Client: A tryptophan shares one helix of this site with three tyrosines. The target is a tetratricopeptide repeat protein from Streptomyces, possibly just one domain of it, and the binder is a 74-residue minibinder.

Target: MAGDEAGAATAQTEVLADKLRVLGPDHPDTLLGRNNLAHWRGEAGDAAGAATAFAELLADQLRVLGPDHPDTLVTRYYLTYWRGQADGASGGVR

Starting binder: PLSKKQKKEQKIIVEYLEEKLAQYIDVEELLNYSEEEFEELLKEKGIDEELRDFLKQAFVLYKFFVRELKKSLQ

How do they meet?

Consultant: The binder's helix 1 lies along the target's Pro70 to Arg76, while its helix 4 runs from the target's Gln12 and Lys19, past Leu32 and His39, to Tyr77 and Tyr78. All structures and binding effects here come from computation rather than experiment.

Client: What does I12F do in helix 1?

Consultant: Predicted affinity is far lower. The binder's Ile12 rests against the target's Leu73, and with phenylalanine there is no reliable model of the complex. The ring may be too bulky, but there are no new contacts to check that against.

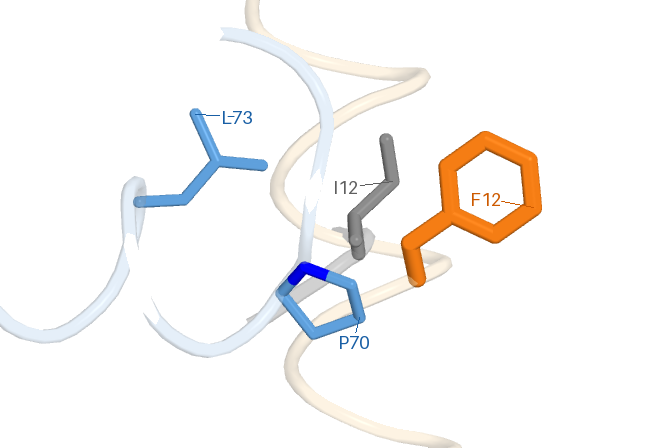
I12F beside the target's Pro70 and Leu73, with the old side chain gray, the new one orange and target residues blue, as in every close-up. Each close-up shows one of several predicted models, with close polar atoms joined by dashes; the description keeps to bonds found in a majority of the models.

Client: And L41F+E50Q?

Consultant: This mutant is predicted to bind worse. Position 41, in helix 3, makes no lasting contact as either residue. In helix 4, Glu50 forms a salt bridge with the target's Lys19, touches Leu32 and makes a backbone hydrogen bond with Asn36. Glutamine keeps only that last bond. The missing charge is a plausible cause, though two mutations are involved.

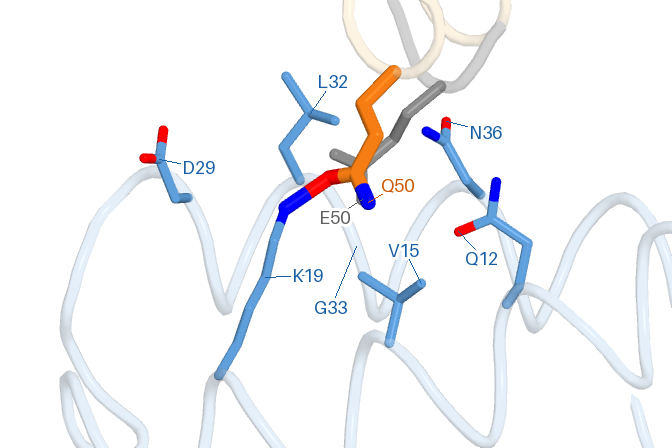
E50Q with the target's Lys19, Leu32 and Asn36.

Client: What about E49W+L61F, both in helix 4?

Consultant: The modelled interaction gets stronger. Glu49 has no consistent partner, whereas tryptophan lies against the target's Gln12 and Val15. Leu61 touches the target's Val74, Tyr77 and Tyr78, and phenylalanine shifts to His39, Tyr78, Tyr81, Trp82 and Val93, largely aromatic surroundings that should suit a ring. The target's Tyr77 loses the binder's Phe64 but gains Glu9 and Gln10, with a hydrogen bond to Glu9. Either mutation could be responsible, and both carry forward in the best design so far.

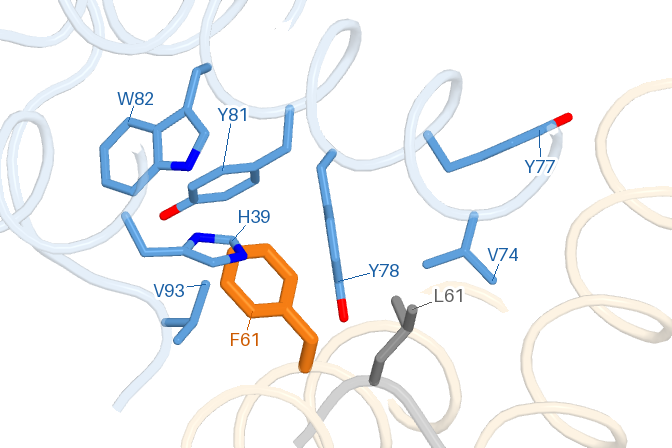
L61F among the target's His39, Tyr77, Tyr78, Tyr81 and Trp82.

Client: How does Q57M fare on that design?

Consultant: It is expected to be a weaker binder. Glutamine and methionine in this helix 4 position both touch the target's His39, but the binder's Val60 loses the target's Arg94. A polar amide may suit the spot better, with the target's Asn35 and Asn36 nearby.

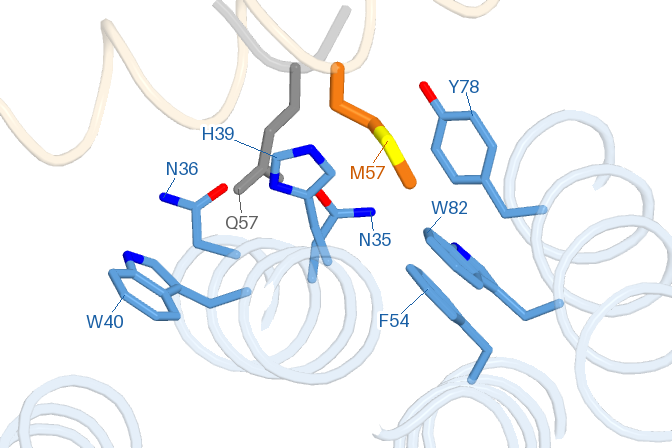
Q57M near the target's Asn35, Asn36 and His39.

Client: Suppose the mutant is Q57M+F61L.

Consultant: Predicted affinity falls a long way. Met57 touches the target's Asn36 as well as His39, but Leu61 reaches only Tyr77 and Tyr78, giving up His39, Tyr81, Trp82 and Val93. The binder's Glu9 and Ile13 also come away from Tyr77. Both mutations may contribute.

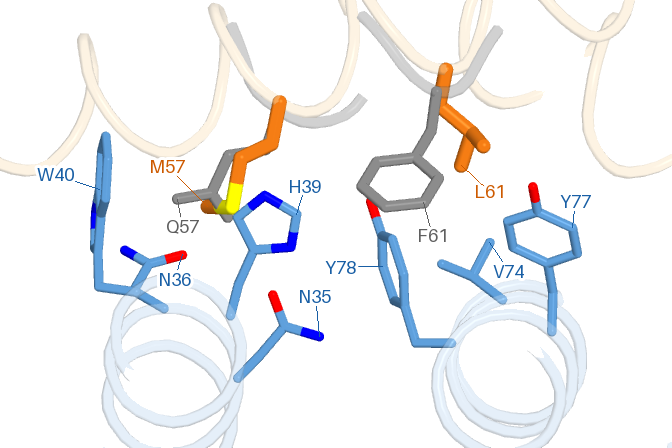
Q57M and F61L with the target's Asn36, His39, Tyr77 and Tyr78.

Client: And F61L alone?

Consultant: It is predicted to bind worse. Leucine returns to the target's Val74, Tyr77 and Tyr78, and the binder's Glu9 and Gln10 lose Tyr77. Some contacts appear, between binder Ile12 and target Pro70, Gln57 and Asn36, and Phe64 and Tyr77, but apparently they don't compensate. Since Trp49 stays in place, this shows Phe61 helping in its own right.

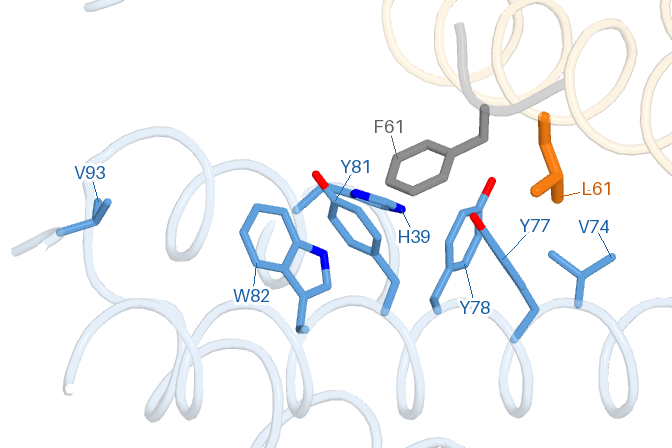
F61L with the target's Val74, Tyr77, Tyr78 and Tyr81.

Client: What happens with E50Q+F61L?

Consultant: The modelled interaction gets much weaker. Gln50 loses the target's Lys19 and Leu32, while Leu61 again withdraws from His39, Tyr81, Trp82 and Val93. The drop exceeds that for F61L alone, suggesting that the glutamate matters too.

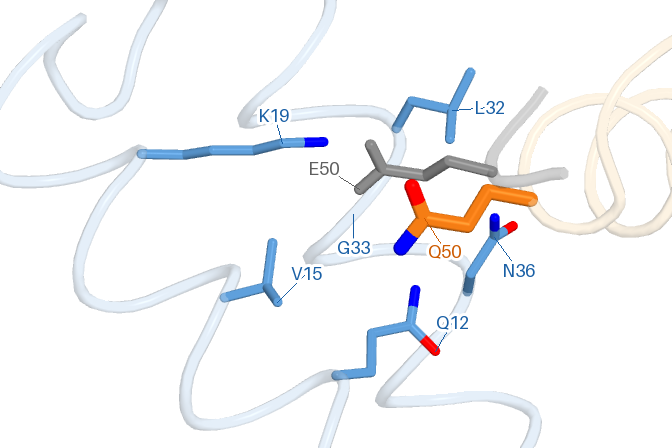
E50Q beside the target's Lys19, Leu32 and Asn36.

Client: How about L17V+F65M?

Consultant: That is expected to be a much weaker binder. Leu17, in helix 1, only grazes the target's Val74 and Tyr78, and the shorter valine falls out of contact. In helix 4, Met65 touches the target's Tyr77 as Phe65 does. However, the binder's Phe61 trades His39 and Tyr81 for Tyr77, and Phe64 loses Tyr81. The original pair may hold those rings in position, though the mutations can't be separated.

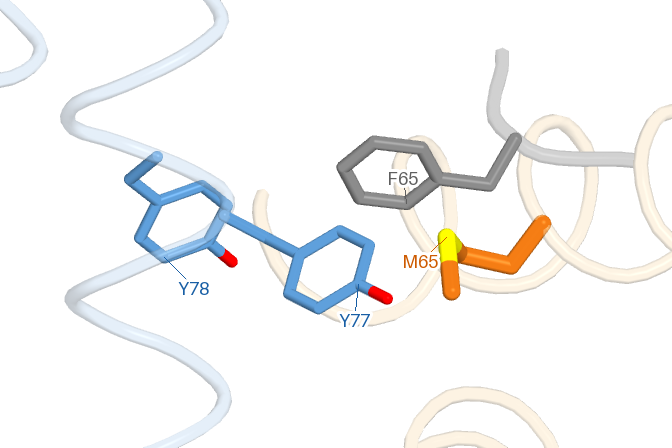
F65M next to the target's Tyr77 and Tyr78.

Client: What does E50Q do by itself?

Consultant: Predicted affinity is much lower. Glutamine hydrogen-bonds to the target's Lys19 and keeps the backbone bond with Asn36, but the salt bridge and Leu32 contact disappear. The binder's Val60 and Phe64 also lose the target's Arg94 and Val93, respectively. The two side chains are nearly the same size, so charge is the likely difference.

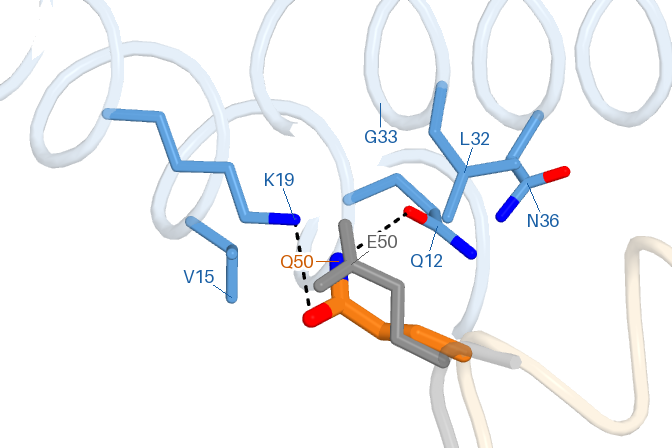
E50Q with the target's Lys19, Leu32 and Asn36.

Client: And W49F+E50A?

Consultant: This mutant is predicted to bind far worse. Trp49 covers the target's Gln12 and Val15, and Glu50 pairs with Lys19, but the mutant has no dependable placement to compare. Alanine cannot form a salt bridge, which may be explanation enough. The effect of the smaller ring remains unknown.

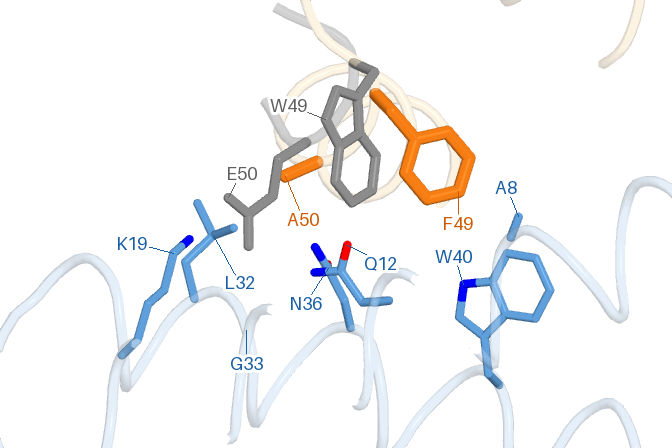
W49F and E50A near the target's Gln12, Lys19, Leu32 and Asn36.

Client: What about F54Y, also in helix 4?

Consultant: Predicted affinity is higher. Tyrosine keeps phenylalanine's contacts with the target's Leu32 and Asn35, and adds a backbone hydrogen bond with Asn36. A ring with a polar tip plausibly suits this mix of leucine and asparagines. Tyr54 joins Trp49 and Phe61 in the best design so far.

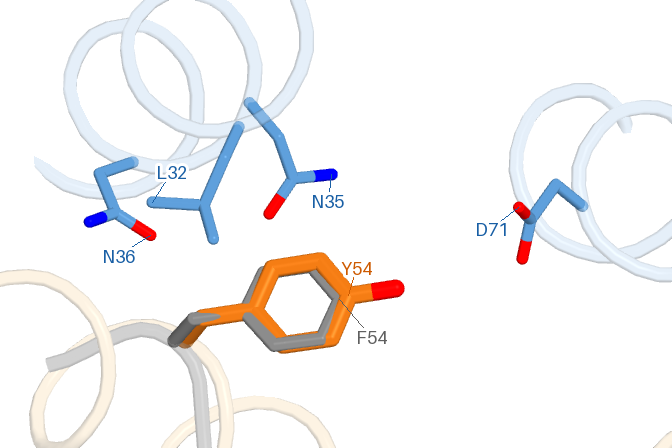
F54Y with the target's Leu32, Asn35 and Asn36.

Client: With Tyr54 in place, how does E50Q fare?

Consultant: The modelled interaction weakens sharply. Glutamine leaves the target's Lys19 and Leu32, instead hydrogen-bonding to Gln12 and touching Val15, while the binder's Trp49 gains the target's Ala11. These neutral contacts seem a poor exchange for the charge pair.

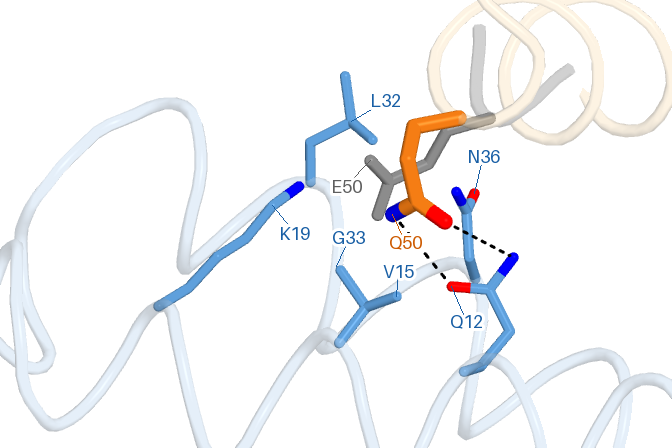
E50Q among the target's Gln12, Val15, Lys19 and Leu32.

Client: And L31K+E50Q?

Consultant: It is expected to be a weaker binder. Position 31, in helix 2, stays clear of the target either way. Gln50 loses the target's Leu32 and has a hydrogen bond to Lys19 in place of the salt bridge. The contacts don't explain why the drop is smaller than with E50Q alone.

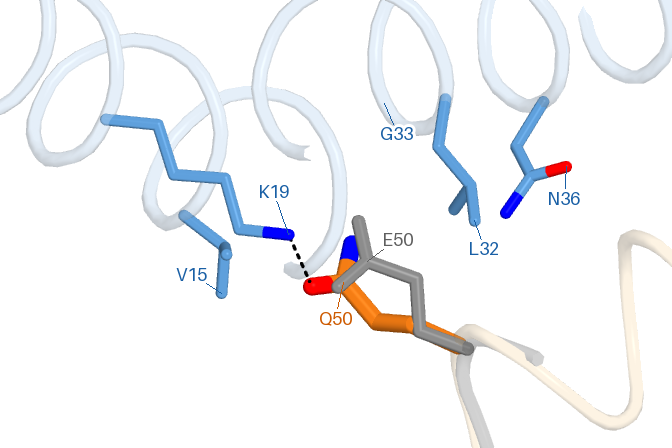
E50Q near the target's Val15, Lys19 and Asn36.

Client: What comes of E50Q+Q57M?

Consultant: Predicted affinity drops steeply. Gln50 again offers the target's Lys19 only a hydrogen bond, and Met57 stays against His39. The binder's Tyr54 loses its bond with the target's Asn36, and Phe64 loses Val93. E50Q alone gives a large drop, so methionine's share is unclear.

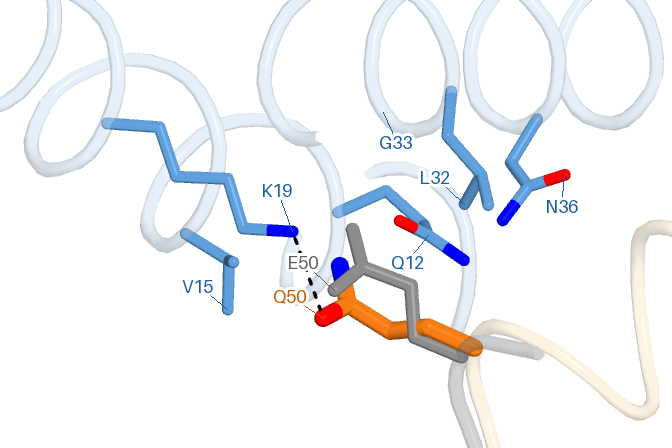
E50Q with the target's Lys19, Leu32 and Asn36.

Client: How about E15K+E50Q?

Consultant: That mutant is predicted to bind much worse. Neither glutamate nor lysine at position 15, in helix 1, engages the target. Gln50 swaps the target's Lys19 and Leu32 for a hydrogen bond to Gln12, and the binder's Asp53 comes against Asn36. The lost salt bridge is again the likely cause.

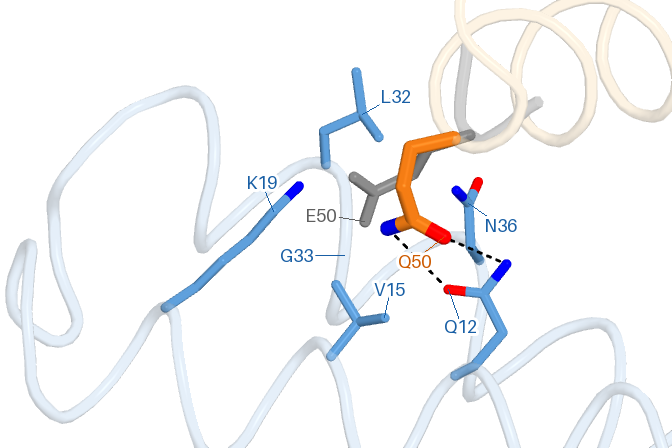
E50Q beside the target's Gln12, Lys19 and Asn36.

Client: What does F61L do on the Tyr54 design?

Consultant: The modelled interaction gets far weaker. Leucine keeps the target's Tyr78 but exchanges His39, Tyr81 and Val93 for Val74 and Tyr77, and the binder's Glu9 and Gln10 lose Tyr77 again. Hydrophobicity alone seems insufficient without the ring's reach and flat face.

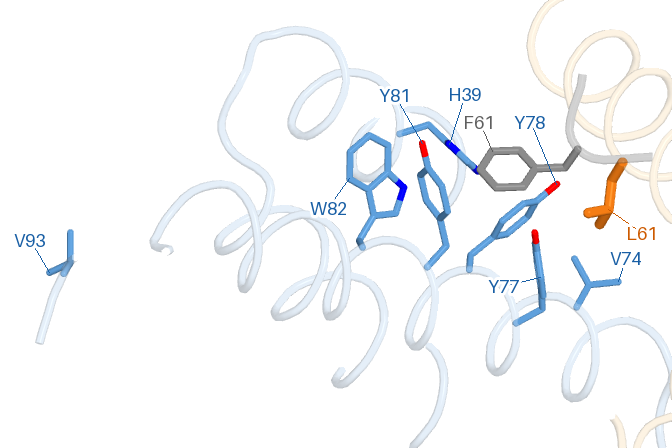
F61L among the target's His39, Tyr77, Tyr78, Tyr81 and Val93.

Client: And Q57M on that same design?

Consultant: Predicted affinity is lower. Both side chains touch the target's His39 and no other contact changes, so the contacts don't account for it. A preference for the amide remains an inference.

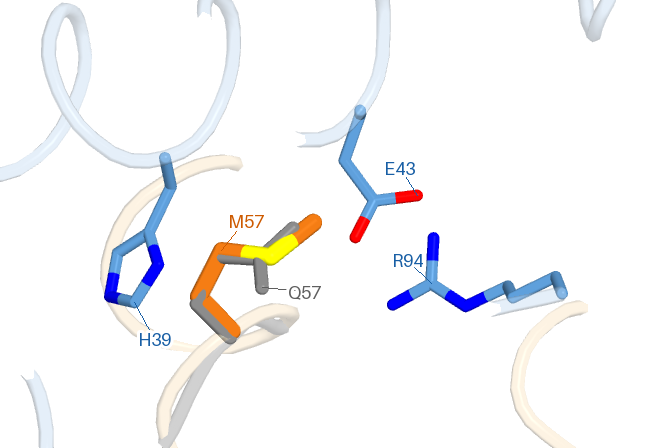
Q57M with the target's His39, Glu43 and Arg94.

Client: What about Y54L?

Consultant: It is expected to be a far weaker binder. Leucine keeps the target's Leu32 but loses Asn35 and the bond with Asn36. The binder's Gln57 gains a hydrogen bond to Asn35, while Phe64 loses the target's Val93. Both phenylalanine and tyrosine reach Asn35, so leucine probably fills this space too poorly.

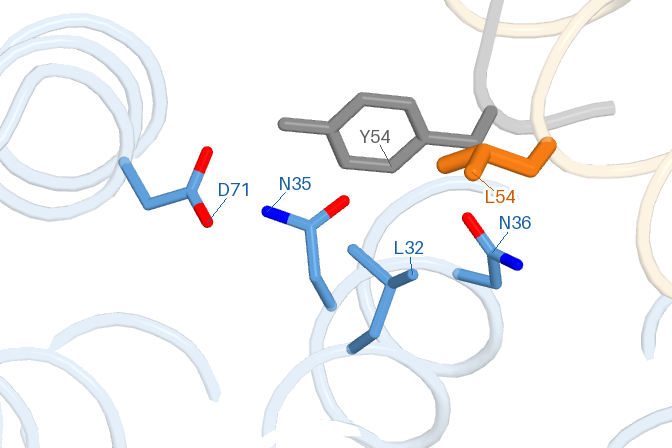
Y54L with the target's Leu32, Asn35 and Asn36.

Client: Which design comes out best overall?

Consultant: The one with E49W+F54Y+L61F. It is predicted to bind far better than the starting design, and its interface is modelled with confidence.

Final binder: PLSKKQKKEQKIIVEYLEEKLAQYIDVEELLNYSEEEFEELLKEKGIDWELRDYLKQAFVFYKFFVRELKKSLQ

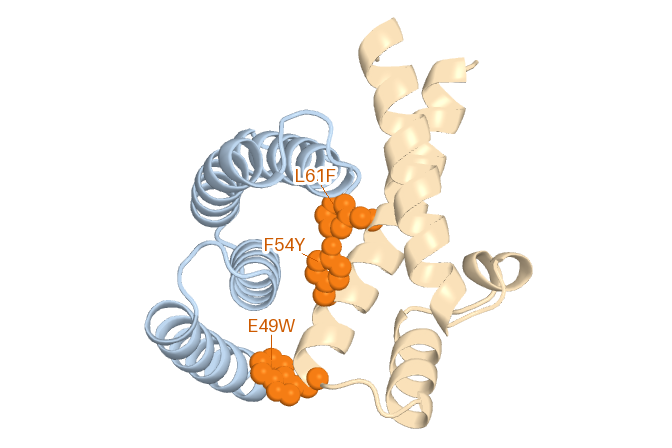
The whole final complex, with the target pale blue, the binder pale orange and side chains that differ from the start as orange spheres.

Client: So what does this target want from a binder?

Consultant: In helix 4, the predictions favor a negatively charged glutamate at 50 facing the target's Lys19, tyrosine at 54 against Leu32 and Asn35, and phenylalanine at 61 among His39, Tyr78, Tyr81 and Val93. They prefer glutamine to methionine at 57. Trp49 lies against the target's Gln12, though its own contribution is never isolated, and the binder's Phe64 and Phe65 cover the tyrosine cluster.

In helix 1, the favored design has Glu9 paired with the target's Arg76 and Tyr77, isoleucines at 12 and 13 against Leu73, and Tyr16 hydrogen-bonded to Asp71. The predictions argue against neutralizing position 50, replacing the rings at 54 or 61 with leucine, putting phenylalanine at 12, or combining valine at 17 with methionine at 65.